The target was a MarR family winged helix-turn-helix transcriptional regulator from Ferrimonas.

Target sequence: MELLRLEKLAQTAKHFDLELNINQLWAFIMVCRNEGISSSELMQQTGLTKATASRALRLLADKVDPHRDGYHMIELRHDPKDYRVRRAYLTTKGLEVRSALEQAMQ

Starting antibody Fv, with VH and VL each numbered sequentially: VH: EVQLVESGGGLVQPGGSLRLSCAASGFTVSESALVWVRQAPGKGLEWVAFILGVNDLIYYADTMKGRFTISRDNSKNTLYLQMNSLRAEDTAVYYCTRRDLKRETQDVWGQGTLVTVSS VL: DIQMTQSPSSLSASVGDRVTITCSASSSVPSVYWYQQKPGKSPKPWIYRTSNLESGVPSRFSGSGSGTDFTLTISSLQPEDFATYYCQHKYDFRMTFGQGTKVEIK

Here is the predicted structure of the unmutated complex.
């Protein structure tokens, strides 16, 4: 039953202490599907505002602000062809979260 | 108190089978990441298998693939390792351990149970 | 598939000596984890994510490194530090230990 898979997804996310809203979950999934996605590509593909996309990516990364850790599930790297562009990649923790969430959907 | 206690080790002949148990207390296997690690006498640590209790994501080390099965019984709060087609090189102390998902270390270890594979 | 090679395999040193143990990965890893094991005992977590000391680990211990080369350092060896130290790499819940470094007190 499809609702049982959604319940398992929620239980799995809770297991990692994730308190993501829908837009933050969506942002993480987009990085999982398209490693190297830029902030602007994320906005274009999801319709998220710049502010919402930026906050979601910071929450998923190492720091929300100088005093609050993020989830350490992604890493933001500068694009070598345009240093102003940052691209999102999974960390080893991010890969583990992805694998666990994918298992929940089976 | 958080604790893991292994049992089921012993002497077995090559080609034989053995099932190890790991009883958990102070936490639940269904909400834990659990691991089997072994250590041959006088040798180093070797990862064997992993299970994520919430959804049964399972991985095995390549050297154990097809011969060992990790499983759990939530009603008994117990982790298992079924070992088949045992070989002399499987002789080791087998530890069950819990992986802390925050720090990513194995933070709780049992005392180990010795498996000896010998004629 | 990443191999972890520790050096040296064993060493003897005097109380007060500076001791350095190395851990080399066959390809780049984001971090390593260290465990201490005393004779007849189960391993204990010691250092997580390369440089973070576990609770109760004395400040004379430190970890560092990046890429393929990592170290555990004891600034002033004490009698209670004799043990075998293992480094560990993790990827997508899979893990690999180094072969261990046995530290003996002269």
């Amino acid at each position: 039953m499809e609702l049982l898979r959604l319940e398992k997804l929620a239980q799995t996310a809770k297991h990692f202490d994730l308190e993501l809203n829908i837009n933050q979950l969506w942002a993480f999934i987009m990085v999982c599907r398209n490693e190297g996605i830029s902030s602007s590509e994320l906005m274009q593909q999801t319709g998220l505002t710049k502010a919402t996309a930026s906050r979601a990516l910071r929450l998923l990364a190492d720091k929300v602000d100088p005093h609050r850790d993020g989830y350490h599930m992604i890493e933001l790297r500068h694009d070598p062809k345009d240093y102003r562009v940052r691209r999102a990649y999974l960390t080893t923790k991010g890969l583990e979260v992805r694998s666990a969430l994918e298992q929940a959907m089976q | 108190e958080v604790q893991l206690v292994e049992s089921g080790g012993g002497l077995v002949q090559p080609g034989g089978s053995l099932r190890l148990s790991c009883a958990a207390s102070g936490f639940t296997v269904s909400e834990s990441a659990l691991v089997w690690v072994r250590q041959a006498p006088g040798k180093g640590l070797e990862w064997v298998a992993f299970i994520l209790g919430v959804n049964d994501l399972i991985y095995y080390a390549d050297t154990m693939k097809g011969r060992f099965t990790i499983s759990r019984d939530n009603s008994k709060n117990t982790l298992y390792l079924q070992m088949n087609s045992l070989r002399a090189e499987d002789t080791a102390v087998y530890y069950c351990t819990r992986r802390d998902l925050k720090r990513e270390t194995q933070d709780v270890w049992g005392q180990g149970t010795l498996v000896t594979v010998s004629s | 598939d990443i191999q972890m090679t520790q050096s040296p395999s064993s060493l003897s040193a005097s109380v007060g000596d500076r001791v350095t143990i190395t851990c080399s990965a066959s390809s780049s890893v984001p971090s390593v984890y260290w465990y201490q094991q005393k004779p007849g005992k189960s391993p204990k977590p010691w250092i997580y994510r390369t440089s973070n000391l576990e609770s109760g680990v004395p400040s004379r211990f430190s970890g560092s490194g990046s890429g393929t080369d990592f170290t555990l350092t004891i600034s002033s060896l004490q009698p209670e530090d004799f043990a075998t130290y293992y480094c560990q790499h993790k990827y997508d819940f899979r893990m690999t230990f180094g072969q261990g470094t046995k530290v003996e007190i002269k």

All structures and effects described here are predictions from a structural model, plausible but untested by experiment.

## Variant 1: VH 54

Swapping V to W at position 54 of VH left the design far behind in the prediction. In the template, this CDR-H2 valine lay against Q11, T12 and H15 of a target helix, and its backbone hydrogen-bonded to the target's K8. With tryptophan, the model could not place the antibody reliably. The indole ring was probably too large for a position so close to the helix.

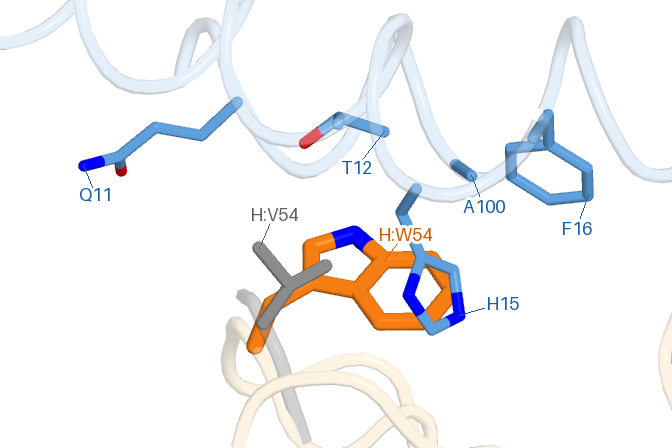
VH V to W at position 54, laid onto the earlier pose near target Q11, T12 and H15, with the old side chain gray, the new one orange and target residues blue. The close-ups each come from a single predicted structure, whose polar contacts are dashed; only those that persist from model to model count as bonds in the text.

## Variant 2: VH 54 and VH 104

Two VH swaps, V to W at position 54 and E to Q at position 104, made binding much less likely, by the model. VH E104, in CDR-H3, had only grazed the target's K93, and no dependable pose emerged to show what glutamine did there. Since the tryptophan had caused a similar loss alone, this variant said little about position 104.

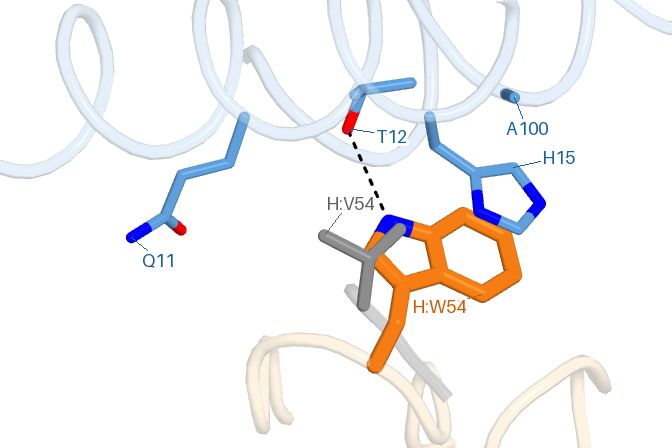
VH V to W at position 54, with target Q11, T12, H15 and A100.

## Variant 3: VH 104 and VL 30

E to Q at position 104 of VH, together with P to E at position 30 of VL, came out ahead in the prediction. Both original residues had been at the margin of contact. VH Q104 now hydrogen-bonded to the target's T92 and E96 and rested against K93 and E96. An amide can donate hydrogen bonds to a carboxylate, whereas the former glutamate would have tended to repel it.

In CDR-L1, VL E30 settled against the target's T91 and T92, hydrogen-bonding to both the backbone and side chain of T92, which proline could not do. Elsewhere, VH K102 gained a salt bridge to target D17, VL R49 met target H72, and VH E31 lost its backbone hydrogen bond to target H15. The gain could not be divided between the swaps, and both entered the new template.

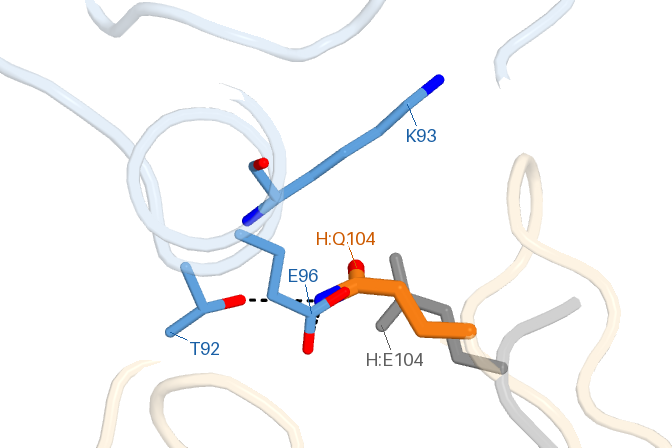
VH E to Q at position 104, with target T92, K93 and E96.

## Variant 4: VL 93

Changing F to E at position 93 of VL was expected to hurt badly. This CDR-L3 phenylalanine had leaned on the target's F16 and E96, with a backbone hydrogen bond to E96. The variant had no trustworthy pose. A likely reason was that it removed a broad nonpolar surface and brought a negative charge next to an acidic target residue.

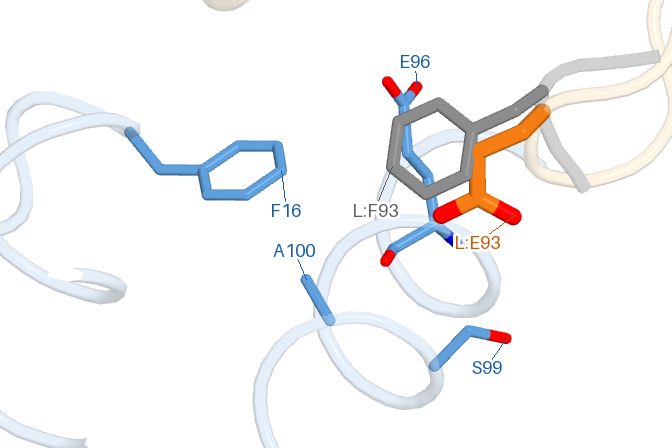
VL F to E at position 93, with target F16, E96, S99 and A100.

## Variant 5: VH 31

With E to Y at position 31 of VH, the design fell far behind in the prediction. The CDR-H1 glutamate had rested against the target's H15, and the model found no convincing arrangement once it was replaced. Tyrosine can pair well with histidine, so this contact did not explain the size of the loss.

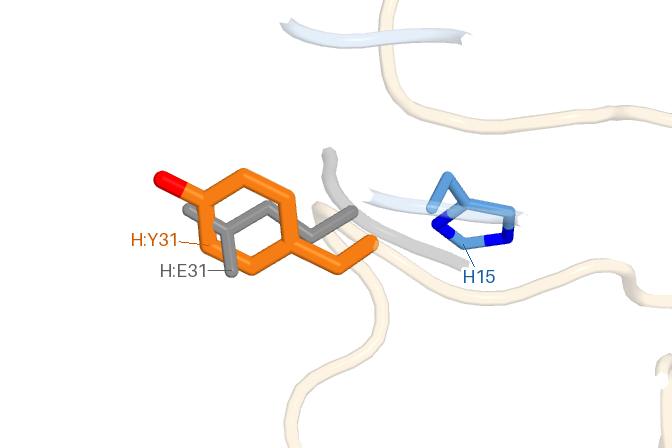
VH E to Y at position 31, beside target H15.

## Variant 6: VH 99

The swap of R to Y at position 99 of VH was expected to help. Arginine in this CDR-H3 position had formed a salt bridge with the target's E96. Tyrosine hydrogen-bonded to the same glutamate and also lay against it, so a fairly rigid ring tipped with a hydroxyl may have fitted better than a flexible, charged chain. The gain came even though VH K102 lost its contact with target D17 and VL F93 lost its contact with target F16. VH Y99 was carried forward in the template.

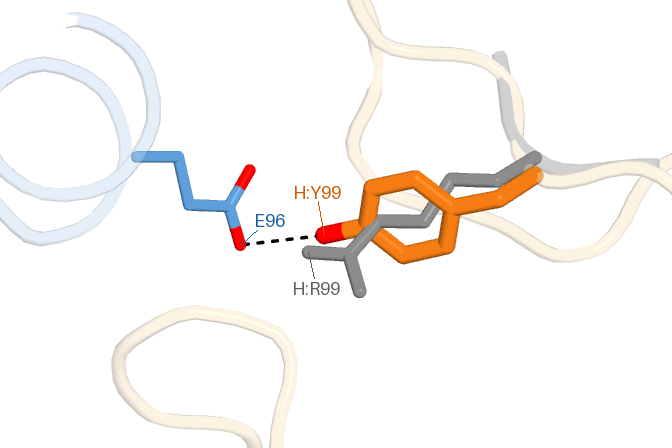
VH R to Y at position 99, beside target E96.

## Variant 7: VH 55 and VL 92

Combining N to S at position 55 of VH with D to G at position 92 of VL made the design far less likely to bind, by the model. VH N55 had spanned two target helices, touching K8 and Q103 and hydrogen-bonding to T12 and the backbone of A100, while its own backbone bonded to Q103. VL D92 had contacted the target's L95 and hydrogen-bonded to S99.

No reliable pose remained. Serine has a shorter reach than asparagine, and glycine removes the side chain and loosens a loop, so either swap could have been responsible.

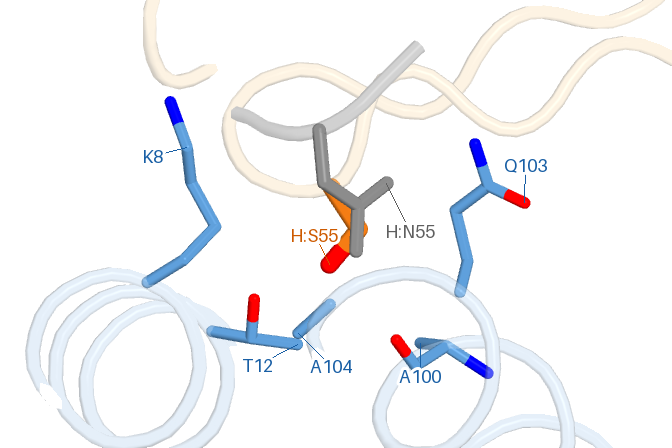
VH N to S at position 55, laid onto the earlier pose near target K8, T12, A100 and Q103.

## Variant 8: VH 101

L to I at position 101 of VH finished about level with the template in the prediction. Both isomers lay against the target's H15 and F16, suggesting that these rings needed an aliphatic partner but were indifferent to its branching. The salt bridge between VH K102 and target D17 returned without a clear benefit, and leucine was kept.

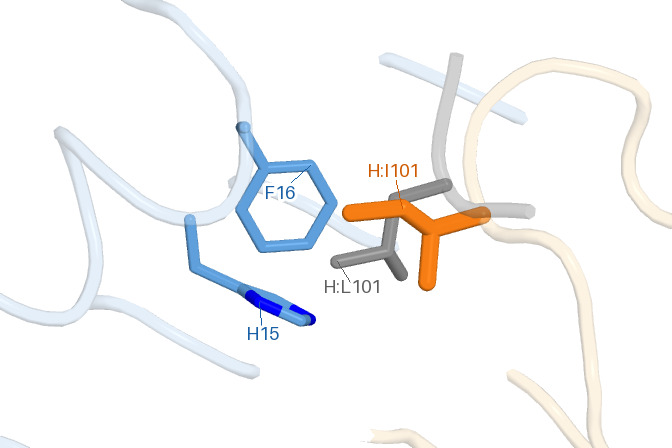
VH L to I at position 101, with target H15 and F16.

## Variant 9: VL 30

Reverting E to P at position 30 of VL put the design far behind in the prediction. The hydrogen bonds to the target's T92 and the contact with T91 disappeared, leaving proline just brushing T92. Because nothing else was swapped, this variant showed that the template depended on VL E30. Its carboxylate probably anchored CDR-L1 where the target's loop entered a helix, a place where backbone NH groups are often free to donate hydrogen bonds.

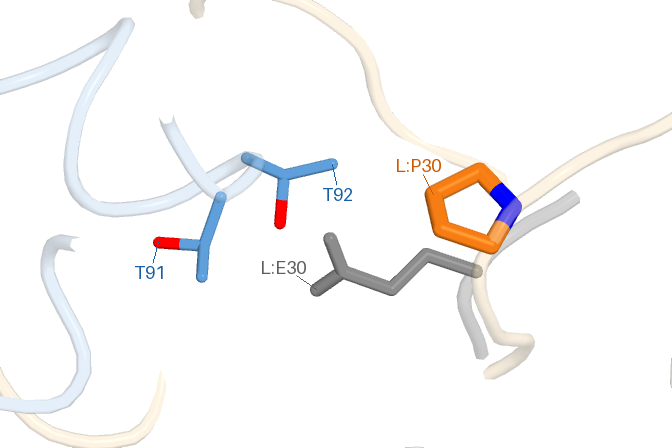
VL E to P at position 30, with target T91 and T92.

## Variant 10: VH 102 and VL 30

K to D at position 102 of VH, paired with E to G at position 30 of VL, was expected to hurt severely. The model could no longer settle on a binding arrangement. Glycine had no side chain to hold the target's T91 and T92, which may have been enough to cause the loss. VH K102 had made only glancing contact with target K93, but an effect of reversing its charge could not be excluded.

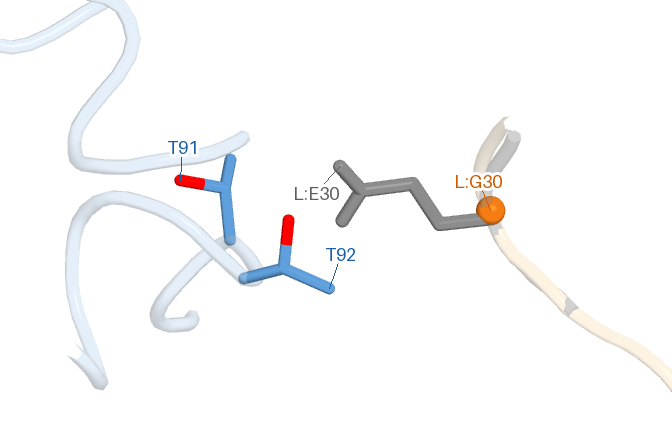
VL E to G at position 30, laid onto the earlier pose near target T91 and T92.

## Variant 11: VH 56 and VL 30

The model rated binding much less likely after D to Y at position 56 of VH and E to Q at position 30 of VL. VH D56 had sat at the edge of the interface near target Q103, while VL E30 had bonded to target T92. The new pose was too uncertain to interpret. Glutamine keeps the length of glutamate but lacks its charge and is a weaker hydrogen-bond acceptor. That might have mattered, although the added bulk in CDR-H2 was also a possible cause.

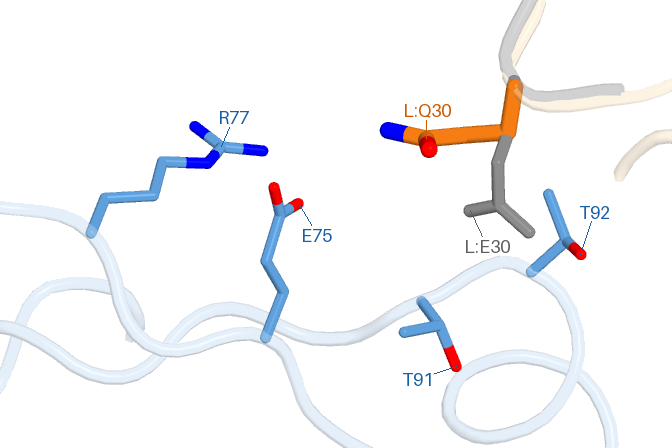
VL E to Q at position 30, laid onto the earlier pose near target E75, R77, T91 and T92.

## Variant 12: VH 54

Swapping V to D at position 54 of VH was expected to make little difference. Aspartate exchanged the valine's contacts with target Q11 and T12 for a hydrogen bond to H15. Nearby, VH L52 lost touch with target A100, and VH N55 with target K8. Set beside the tryptophan result, this suggested that size mattered more than polarity here. The template kept valine.

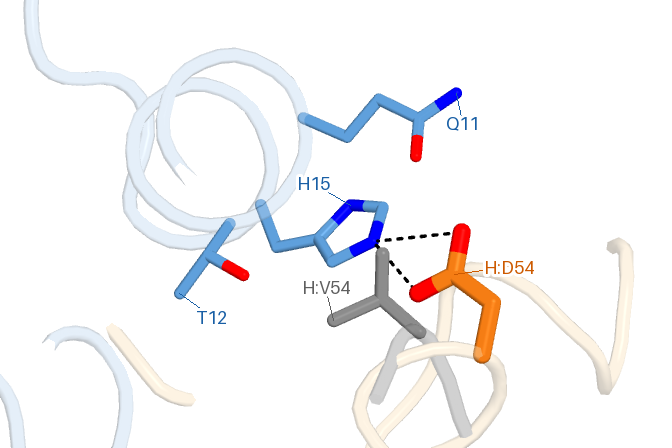
VH V to D at position 54, with target Q11, T12 and H15.

## Variant 13: VH 102 and VL 30

A variant with K to M at position 102 of VH and E to Y at position 30 of VL came out far behind in the prediction, and had no credible pose. Methionine removed a charge that had been only loosely in contact with target K93. Tyrosine put a large ring where the carboxylate had met target T91 and T92. Losing VL E30 was again a plausible cause, though the paired swap prevented a firm assignment.

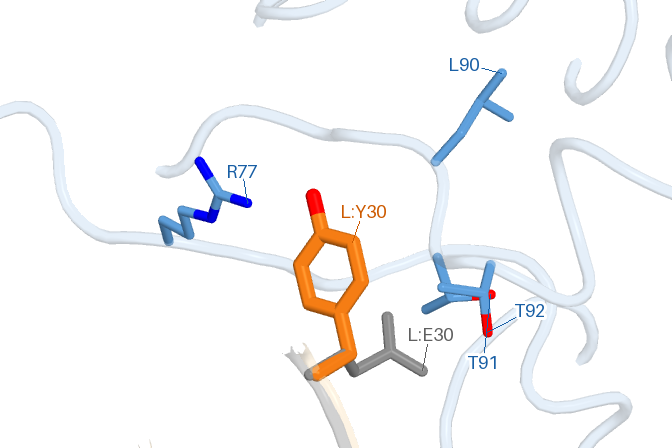
VL E to Y at position 30, laid onto the earlier pose near target R77, L90, T91 and T92.

## Variant 14: VL 91

After Y to F at position 91 of VL, the design was about as likely to bind as before, by the model. Either ring in this CDR-L3 position sat against the target's L95. The contact therefore appeared to rely on the aromatic surface, with little contribution from the hydroxyl. Tyrosine stayed in the template.

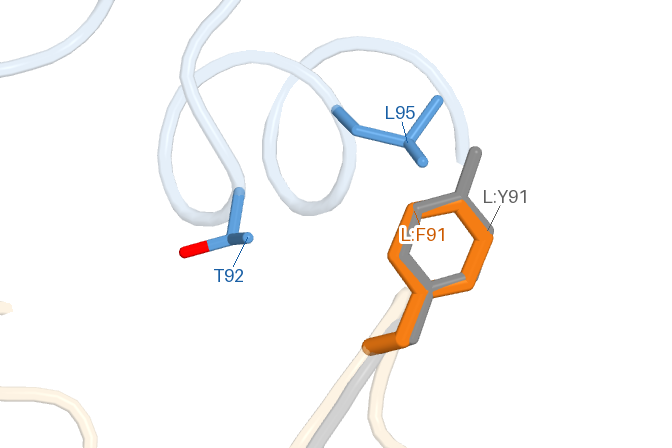
VL Y to F at position 91, with target T92 and L95.

## Variant 15: VH 104 and VH 106

Q to E at position 104 and Q to T at position 106, both in VH, were together expected to hurt greatly. VH Q104 had hydrogen-bonded to the target's T92 and E96, whereas VH Q106 had no lasting contact with the target. The variant could not be placed with any certainty. Restoring a negative charge beside target E96 was the more obvious explanation, but threonine might also have altered the shape of CDR-H3.

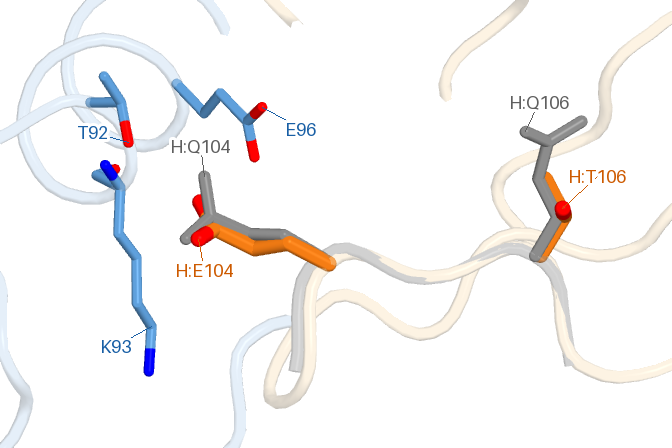
VH Q to E at position 104 and Q to T at position 106, laid onto the earlier pose near target T92, K93 and E96.

## Variant 16: VH 104

Q to R at position 104 of VH left the prediction essentially unchanged. Arginine kept a hydrogen bond to the target's T92, lay along T92, K93 and E96, and formed a salt bridge with E96. The position seemed to need a long hydrogen-bond donor, with no clear reward for positive charge, perhaps because target K93 was also close. Glutamine was retained.

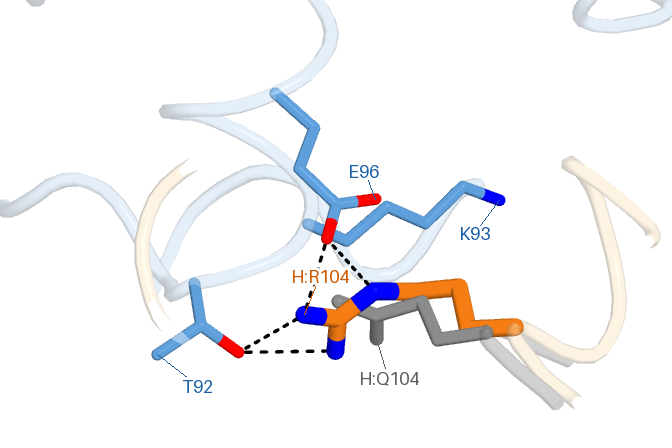
VH Q to R at position 104, with target T92, K93 and E96.

## Variant 17: VH 55

The swap of N to V at position 55 of VH was expected neither to help nor to hurt appreciably. Valine gave up the hydrogen bonds to target T12 and A100 and the contact with K8, but kept the backbone bond to Q103 and nestled against Q103 and A104. Its neighbour VH V54 lost contact with target Q11 and T12. The asparagine's side-chain hydrogen bonds were thus apparently replaceable by nonpolar contact, and their loss alone was an unlikely explanation for variant 7. The template was unchanged.

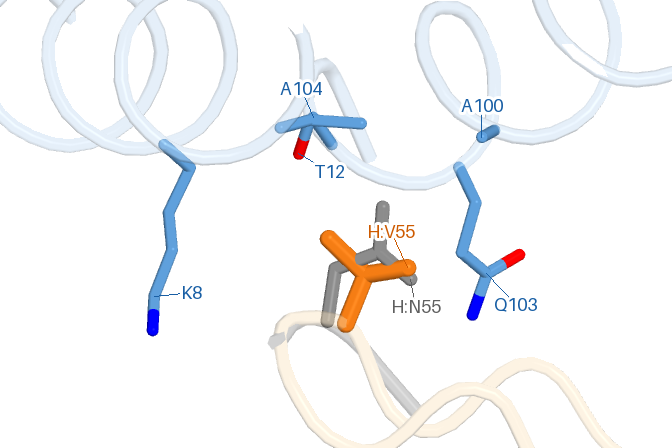
VH N to V at position 55, with target K8, T12, A100, Q103 and A104.

## Variant 18: VH 52

L to Y at position 52 of VH roughly tied with the template in the prediction. Leucine had touched the target's A100, and tyrosine kept that contact while reaching T12 and hydrogen-bonding to H15. VH L57 gained contact with target A100, and VH K102 regained its salt bridge to target D17. However, VH V54 shifted from target Q11 and T12 to K8, which VH N55 no longer touched. These gains and losses may have cancelled, and leucine was kept.

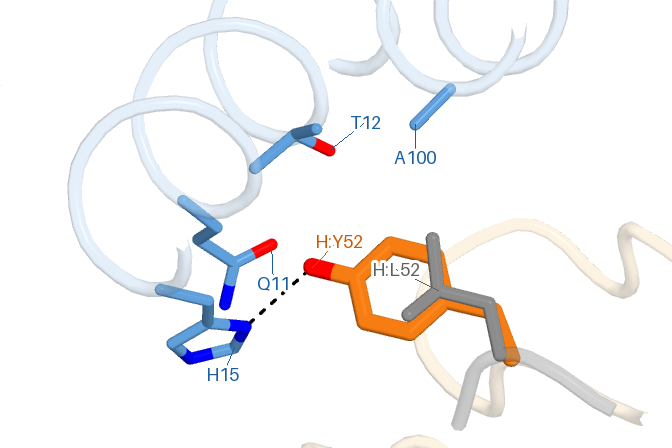
VH L to Y at position 52, with target Q11, T12, H15 and A100.

## The resulting design

The best design was variant 6, which carried R to Y at position 99 and E to Q at position 104 of VH, and P to E at position 30 of VL. It came out far ahead of the starting antibody in the prediction, although the model was only moderately confident of its interface.

Final sequence: VH: EVQLVESGGGLVQPGGSLRLSCAASGFTVSESALVWVRQAPGKGLEWVAFILGVNDLIYYADTMKGRFTISRDNSKNTLYLQMNSLRAEDTAVYYCTRYDLKRQTQDVWGQGTLVTVSS VL: DIQMTQSPSSLSASVGDRVTITCSASSSVESVYWYQQKPGKSPKPWIYRTSNLESGVPSRFSGSGSGTDFTLTISSLQPEDFATYYCQHKYDFRMTFGQGTKVEIK

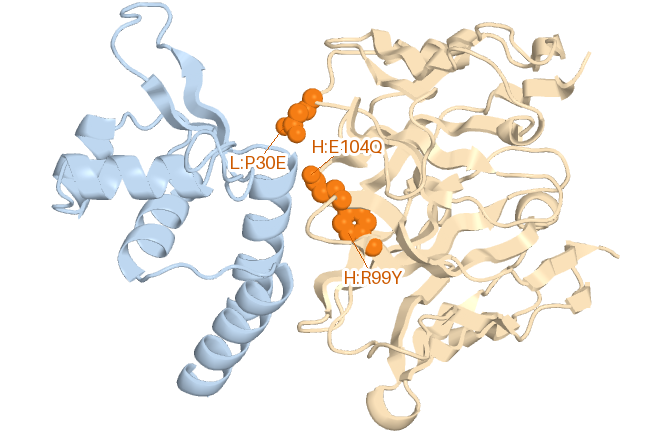
The whole final complex, with the target pale blue, the binder pale orange and the side chains that differ from the start shown as orange spheres.

The predictions favored a binder that met the target's T92 and E96 with well-matched polar groups. At T92, the clearest preference was for glutamate at VL 30. Around E96, they favored hydrogen-bond donors: tyrosine over arginine at VH 99, and glutamine or arginine at VH 104. Nonpolar contacts supported these bonds, with phenylalanine at VL 93 against target E96, either tyrosine or phenylalanine at VL 91 against target L95, and leucine or isoleucine at VH 101 against target H15 and F16.

CDR-H2 was more permissive, accepting leucine or tyrosine at VH 52, valine or aspartate at VH 54, and asparagine or valine at VH 55. The predictions argued against tryptophan at VH 54, tyrosine at VH 31, and giving up the glutamate at VL 30. They also disfavored acidic side chains facing target E96, as seen directly at VL 93 and suggested at VH 104.